Q: The target is a DUF1871 family protein from Clostridium, with this sequence: MINFAATKKVIDLWDPFGLIDFITPNEYDREIKRIVEKANKTNALTSEILANIIIDVFTKSFSGLFEKHEAECLEIARKVLESYK

The starting nanobody, numbered sequentially along its chain, is: QVQLVESGGGLVQAGGSLRLACIASGRTSSILAMAWFRQAPGKEREFVAAITWTGGLEYYGESVKGRFTISRDNAKNTVYLQMNRLKPEDTAVYFCAAGVRRLTPDGDWERELFWGQGTQVTVSS

The predicted pose of the binder on its target:
Amino acid sequence: MINFAATKKVIDLWDPFGLIDFITPNEYDREIKRIVEKANKTNALTSEILANIIIDVFTKSFSGLFEKHEAECLEIARKVLESYK
Amino acid sequence: QVQLVESGGGLVQAGGSLRLACIASGRTSSILAMAWFRQAPGKEREFVAAITWTGGLEYYGESVKGRFTISRDNAKNTVYLQMNRLKPEDTAVYFCAAGVRRLTPDGDWERELFWGQGTQVTVSS
């Protein structure tokens, strides 16, 4: 299972829209909560499944603005899962 | 490396308007967002406005909401700040900032901020 704090560490460092240093360290907290909730309802969570959850959550929050970052999501998902080794 | 050059500052009477521009050059394809900050003498640098490079999501500091508008022209690598209904308390040096990130060889993202030299805005009563 994944948790909010470890997922936030990865997502905030990733910072796909470049907002963390300008606005607030909590900019992605809503998306992170949704990712954690969806991931924890998933049996046999893999990096590929988590990447798709990340894409879905960010696409819904940012509409088509996230499209350029979809290719990054598999590596981000791997980093999130590695935080529970 | 990103270089930022501000222009459009000056002296204006209260109630007036100014439009600032910030032109980015160098490795501009790495830019994710650009922002304006301001610093009055003896005060800490204050967030004014930011815009994401993709999609144009706009963010404003509470003291400027409704009076200032940030915009961008990606083809010119330029961000603008339209400042309306200016007040003496808007007097400051205005700095442009660009946020970039890069992927390190270790697979970690690193963030970096680049700053312009600033442009003076003075609002007289």
């Amino acid at each position: 299972m994944i948790n909010f704090a470890a997922t936030k560490k990865v997502i905030d460092l990733w910072d796909p829209f470049g907002l963390i240093d300008f606005i607030t360290p909590n900019e992605y907290d809503r998306e992170i909560k949704r990712i954690v909730e969806k991931a924890n309802k998933t049996n046999a969570l893999t990096s590929e499944i988590l990447a798709n959850i990340i894409i879905d959550v960010f696409t819904k929050s940012f509409s088509g603005l996230f499209e350029k970052h979809e290719a990054e999501c598999l590596e981000i998902a791997r980093k999130v899962l590695e935080s529970y080794k | 490396q990103v270089q930022l050059v501000e222009s459009g500052g000056g002296l204006v009477q209260a109630g007036g308007s100014l439009r600032l521009a910030c032109i980015a050059s160098g490795r501009t394809s790495s830019i994710l967002a650009m922002a304006w900050f301001r610093q009055a003498p003896g005060k800490e640098r204050e967030f004014v406005a930011a815009i994401t490079w993709t999609g144009g999501l706009e963010y404003y500091g509470e003291s400027v909401k409704g009076r200032f508008t940030i915009s961008r022209d990606n083809a010119k690598n330029t961000v603008y700040l339209q400042m309306n209904r200016l007040k003496p308390e808007d007097t400051a040096v205005y700095f442009c900032a660009a946020g970039v990130r890069r992927l390190t060889p270790d697979g970690d993202w690193e963030r970096e901020l680049f700053w312009g030299q600033g442009t003076q805005v003075t609002v007289s009563s």

A: All the structures and outcomes here come from modelling, and none has been checked by experiment.

Q: What happens with tryptophan in place of the binder's Ala33, in CDR1, and methionine in place of Arg111, in CDR3?

A: The starting design has no reliable placement on the target, so the old contacts are unknown. This variant is predicted to bind worse. It cannot be placed reliably either, which leaves the loss unexplained. The starting design remains the template, the best design so far.

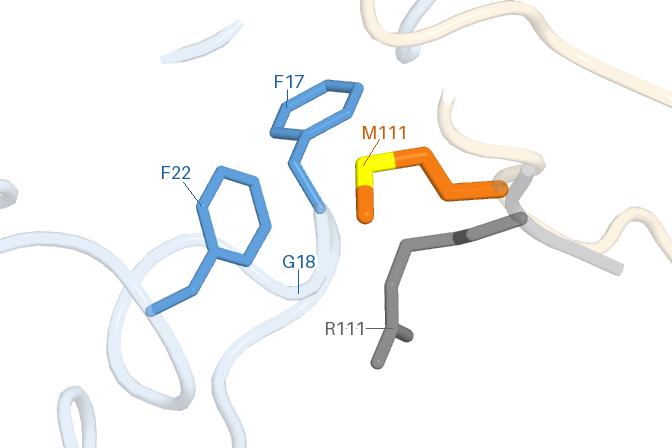
Methionine in place of Arg111 near target Phe17, Gly18 and Phe22, with the old binder laid onto the new pose, the old side chain gray, the new one orange and target residues blue. Only one of the repeated predictions is pictured each time, with dashes for its possible hydrogen bonds; the description keeps to bonds found in a majority of the models.

Q: What about tyrosine in place of Arg101 and histidine in place of Arg111?

A: Neither CDR3 arginine has known partners in the template. Predicted binding is worse, and with the pose still uncertain, contacts offer no reason.

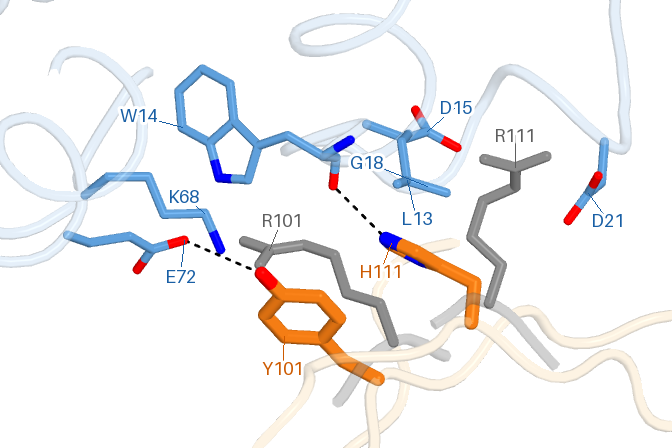
Tyrosine in place of Arg101 and histidine in place of Arg111, with target Trp14, Asp15, Asp21 and Glu72.

Q: And aspartate in place of Tyr59, in CDR2, with lysine in place of Ala98, in CDR3?

A: Again the old contacts are unknown. The variant is expected to bind worse. Both mutations add a charged group, but without a dependable pose neither can be blamed.

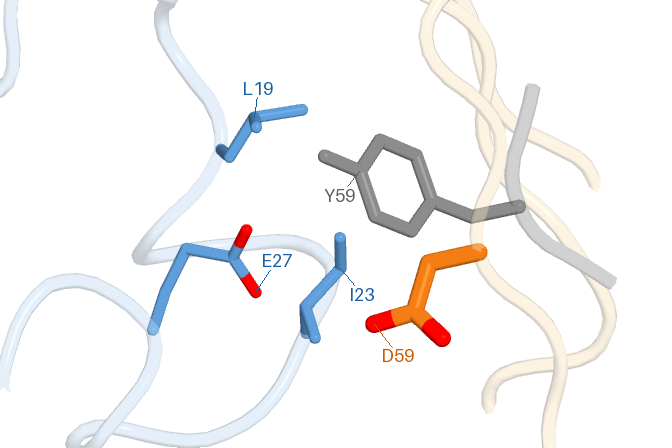
Aspartate in place of Tyr59, with target Leu19, Ile23 and Glu27.

Q: How does CDR3 take asparagine in place of Gly99 and isoleucine in place of Leu113?

A: Neither old residue has assignable contacts. This variant is predicted to bind better and becomes the template. A defined pose emerges: Asn99 hydrogen-bonds to the backbone of target Gly18 and lies against Gly18 and Phe22, while Ile113 rests on target Asp21 and Phe22. An amide can make a bond that glycine's lone hydrogen cannot, and together the mutations probably anchor this target loop, though their shares cannot be separated.

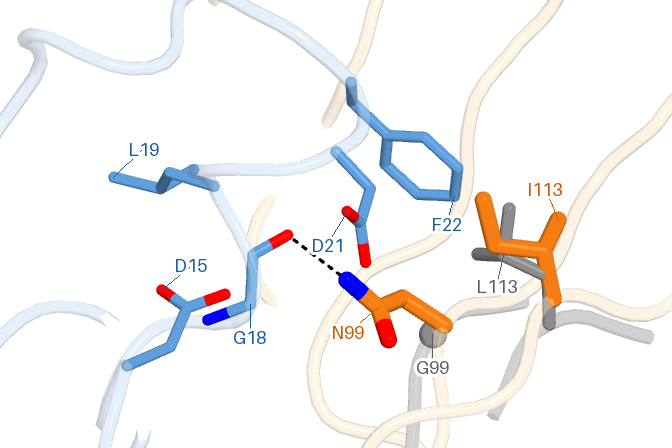
Asparagine in place of Gly99 and isoleucine in place of Leu113, with target Gly18, Asp21 and Phe22.

Q: What does asparagine in place of Asp108 do?

A: This CDR3 aspartate only grazes target Lys79. Predicted binding is about the same, so the template stands. Asparagine makes equally faint contact, suggesting that the charge matters little here.

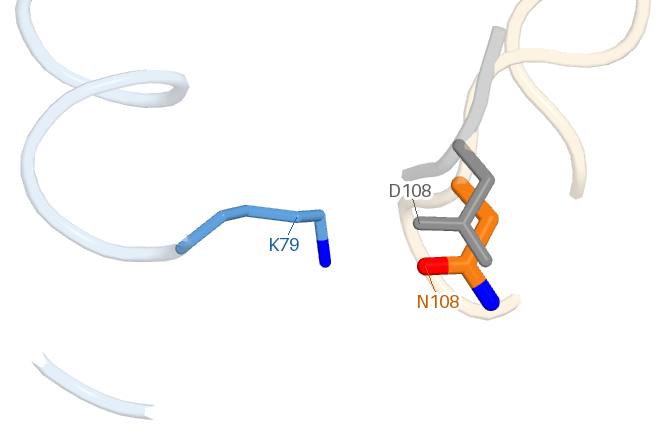
Asparagine in place of Asp108, with target Lys79.

Q: What about threonine in place of Leu32 and arginine in place of Ala97?

A: Leu32, in CDR1, rests against target Gly18, and Ala97, in CDR3, against target Phe22. The variant is predicted to bind worse and is dropped. Its pose becomes uncertain. Arginine may crowd the target's aromatic ring, or threonine may give up leucine's nonpolar contact.

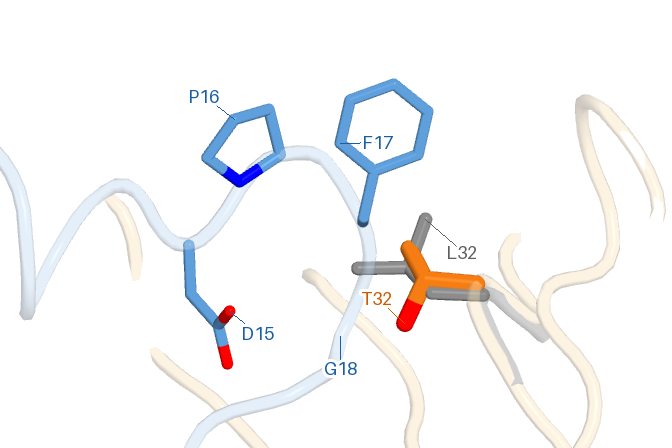
Threonine in place of Leu32, with target Asp15, Pro16, Phe17 and Gly18.

Q: And serine in place of Asn99 with phenylalanine in place of Arg111?

A: Asn99 holds target Gly18 and Phe22. Arg111 forms salt bridges with target Asp15 and Asp21, hydrogen-bonds to the backbone of Asp12 and Leu13, and touches Ile20. Worse binding is predicted, and no reliable pose remains. Phenylalanine cannot pair with acids, and serine may be too short for asparagine's bond, so either could be responsible.

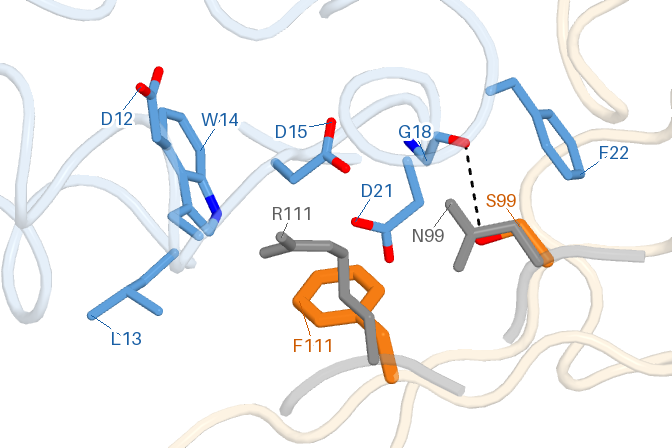
Serine in place of Asn99 and phenylalanine in place of Arg111, with target Asp15, Gly18, Asp21 and Phe22.

Q: What comes of serine in place of Ala35, phenylalanine in place of Arg101 and glutamate in place of Asp108?

A: Ala35, in CDR1, touches target Phe22, and Asp108 brushes target Lys79. Arg101 lies against target Trp14, bonds to its backbone and forms a salt bridge with Glu72. This variant is predicted to bind far worse, and its placement is uncertain. Losing arginine's polar bonds is a plausible cause, as is putting a hydroxyl beside Phe22.

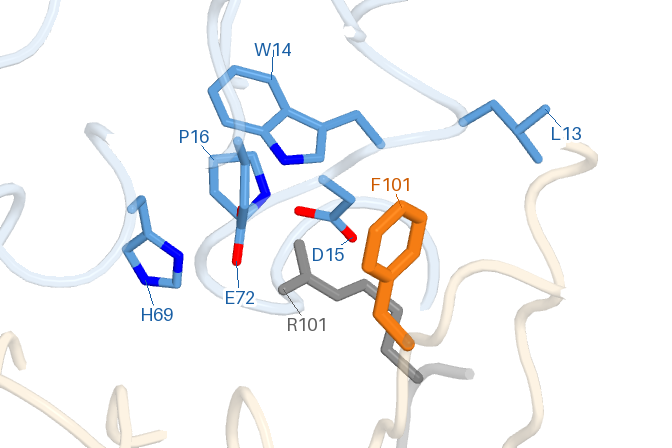
Phenylalanine in place of Arg101, with target Trp14, His69 and Glu72.

Q: How about histidine in place of Thr52, and threonine in place of both Ala97 and Ala98?

A: Thr52, in CDR2, meets target Phe17 and Leu19. Ala97 sits against target Phe22, which Ala98 just reaches. Modelled binding is worse, so the template is unchanged. The new contacts cannot be trusted, but every mutation enlarges a side chain, suggesting crowding.

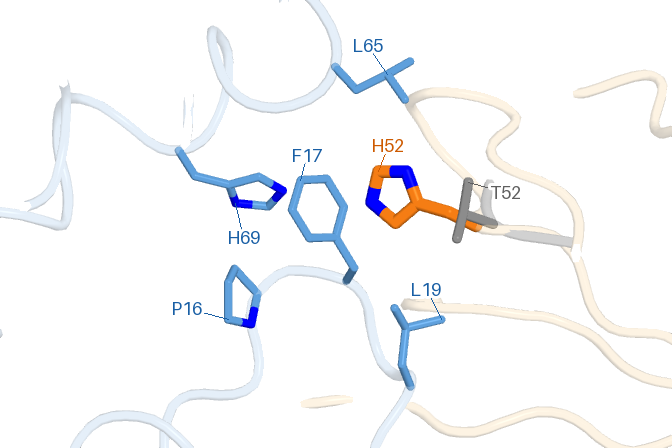
Histidine in place of Thr52, with target Phe17, Leu19 and Leu65.

Q: What does isoleucine in place of Trp109 do?

A: This CDR3 tryptophan leans on target Trp14. Predicted binding hardly changes, and the mutation is not kept. Isoleucine touches target Leu13, Trp14 and Lys79, so a smaller hydrophobic group apparently serves, although reaching more neighbours brings no clear gain.

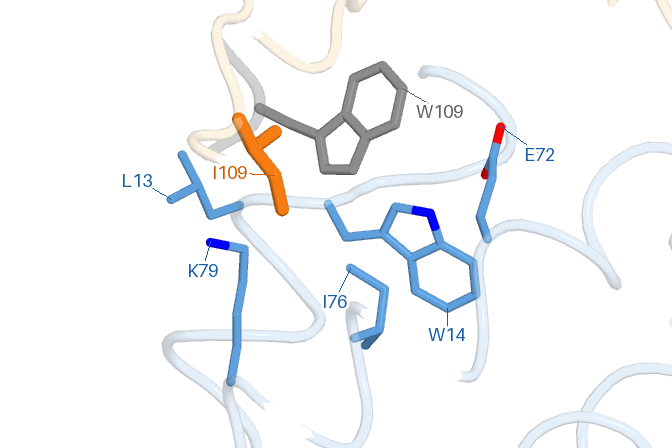
Isoleucine in place of Trp109, with target Leu13, Trp14 and Lys79.

Q: And arginine in place of both Ala33 and Asp106, with leucine in place of Arg111?

A: Ala33 touches target Gly18 and Phe22, Asp106 in CDR3 has no steady partner, and Arg111 bridges target Asp15 and Asp21. The prediction is for far worse binding, with no dependable pose. Leucine cannot make those salt bridges, and arginine may not fit where Ala33 sits, but neither effect is isolated.

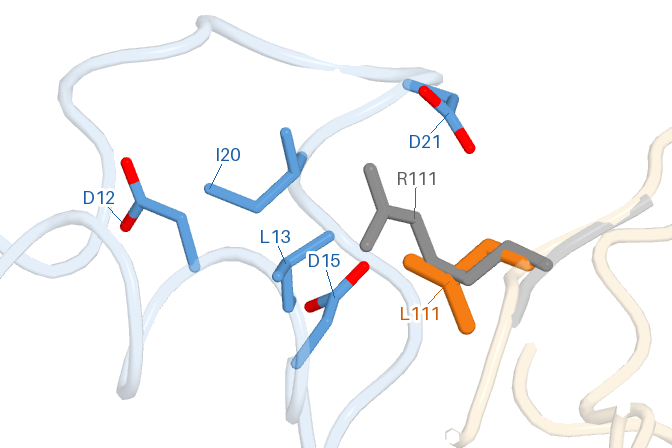
Leucine in place of Arg111 near target Asp15, Ile20 and Asp21, with the variant laid onto the template's pose.

Q: What about leucine in place of Ala50, isoleucine in place of Leu57 and phenylalanine in place of Trp109?

A: In CDR2, Ala50 scarcely reaches target Phe22 and Ile23, while Leu57 meets target Phe62 and Leu65. Trp109 rests on target Trp14. The variant is predicted to bind better, and all three mutations enter the template.

Leu50 now nestles against target Leu19, Phe22 and Ile23, Ile57 adds target Phe17, and Phe109 meets target Leu13, Trp14, Ile76 and Lys79. Elsewhere, the binder's Thr54 gains contact with target Phe17 and a hydrogen bond to His69, while its Ala33 and Thr52 lose target Phe22 and Leu19, respectively. Fuller hydrophobic packing probably explains the gain, which belongs to the set.

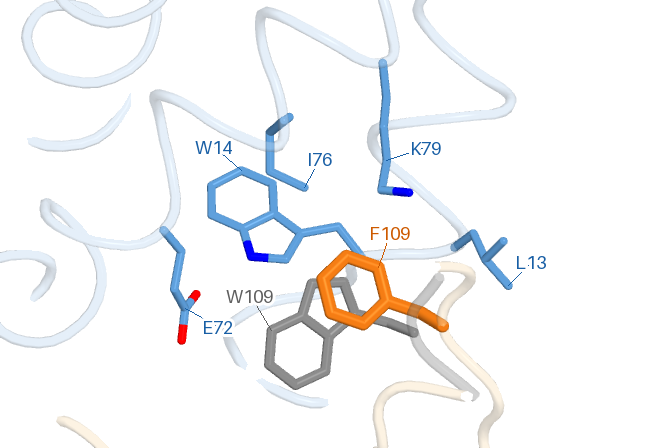
Phenylalanine in place of Trp109, with target Leu13, Trp14, Ile76 and Lys79.

Q: What happens with serine in place of Thr52?

A: Thr52 now touches only target Phe17. Better binding is predicted, making this the template. Serine keeps that contact, and the binder's Tyr59 gains a hydrogen bond to target Glu27. Its Thr54 no longer presses against target Phe17 and His69, and its Asp108 loses a salt bridge to target Lys79. Removing a methyl group may let CDR2 settle more comfortably.

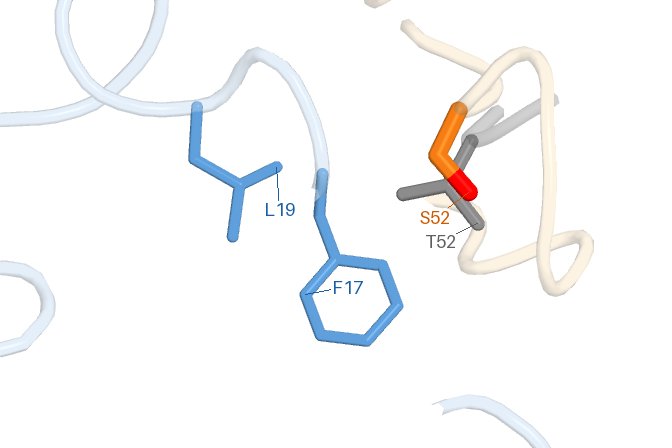
Serine in place of Thr52, with target Phe17 and Leu19.

Q: How about arginine in place of Thr54, threonine in place of Val100 and serine in place of Asp106?

A: Thr54, in CDR2, hydrogen-bonds to target His69, and the two CDR3 residues have no lasting target contact. This variant is expected to bind better and becomes the template.

Arg54 lies along target His69, bonds to the backbone of Lys68 and forms a salt bridge with Glu72. Thr100 and Ser106 find no steady partners. The binder's Asn99 gains contact with target Asp21, and its Arg111 settles against target Leu13 while losing the bond to Asp12. The new charge pair is a likely contributor, though the other mutations may help indirectly.

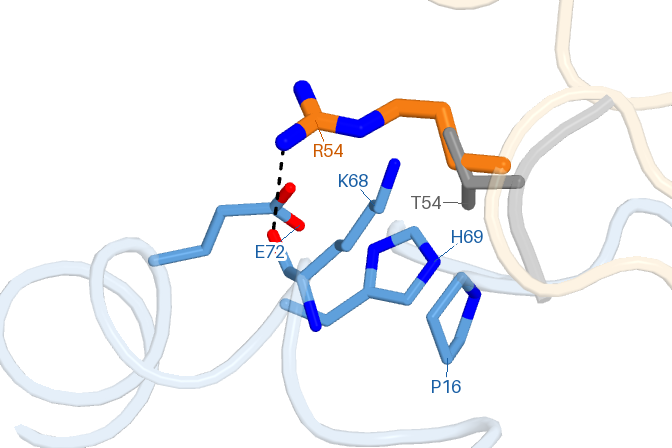
Arginine in place of Thr54, with target Lys68, His69 and Glu72.

Q: And threonine in place of Leu103?

A: This CDR3 leucine only skims target Lys79. Predicted binding is better, and the mutation is carried forward. Threonine makes no steady contact with the target, so the contacts do not explain the gain.

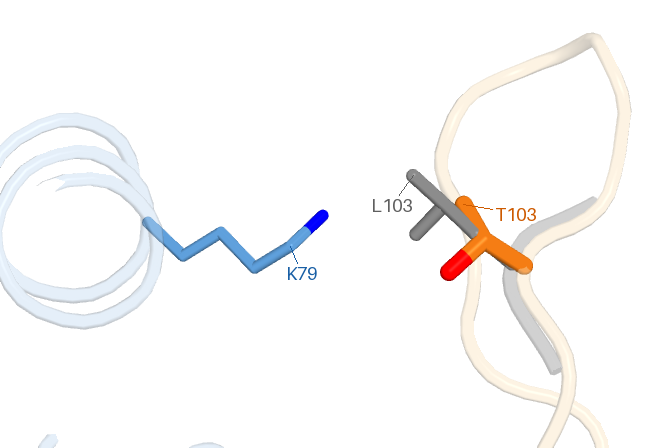
Threonine in place of Leu103, with target Lys79.

Q: What does glutamine in place of Arg101 do?

A: In this template, Arg101 lies against target Trp14 and bonds to its backbone. The variant is predicted to bind worse, so arginine stays. Glutamine hydrogen-bonds to the backbone of target Leu13 and Trp14 but loses the close fit against the tryptophan. That fit, or the positive charge, seems worth more than the added bond.

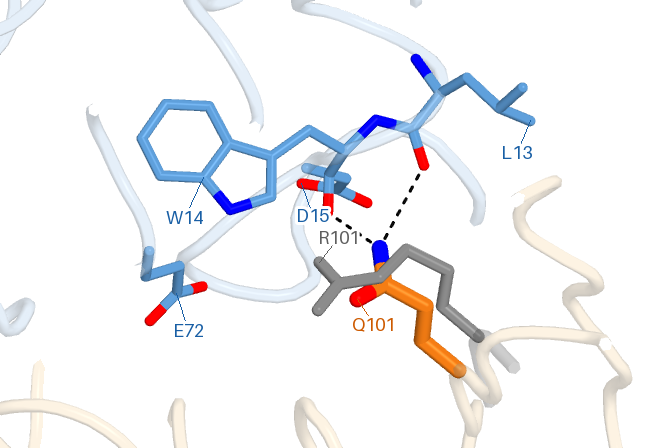
Glutamine in place of Arg101, with target Leu13, Trp14 and Glu72.

Q: Which design is best overall?

A: It is the template carrying Leu50, Ser52, Arg54, Ile57, Asn99, Thr100, Thr103, Ser106, Phe109 and Ile113. It is predicted to bind far better than the start, with a confidently modelled interface.

Its sequence is: QVQLVESGGGLVQAGGSLRLACIASGRTSSILAMAWFRQAPGKEREFVALISWRGGIEYYGESVKGRFTISRDNAKNTVYLQMNRLKPEDTAVYFCAANTRRTTPSGDFEREIFWGQGTQVTVSS

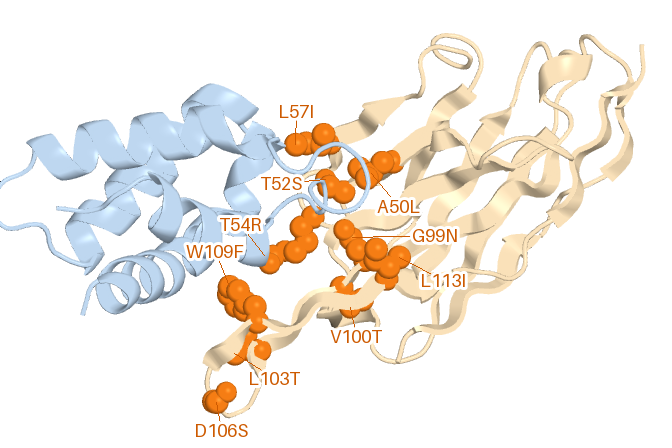
The whole final complex, with the target pale blue, the binder pale orange and side chains that differ from the start as orange spheres.

Q: What does this target want from a binder?

A: The predictions favor hydrophobic cover for the target loop from Phe17 to Ile23. The binder surrounds target Phe22 with small Ala35 and Ala97 and larger Phe37, Leu50 and Ile113, while the amide of its Asn99 bonds to target Gly18 and Asp21. Its Tyr59 covers target Leu19 and Ile23 and bonds to Glu27. Nonpolar side chains at binder positions 57 and 109 suit the patches around target Phe62 and Trp14, and small serine is preferred at position 52.

They also favor binder arginines: Arg111 for target Asp15 and Asp21, Arg101 for target Trp14, and Arg54 for target Glu72. They argue against replacing Arg101 or Arg111, or adding bulk at positions 33, 97 and 98, although among these warnings only the one for Arg101 is backed by a mutation made alone.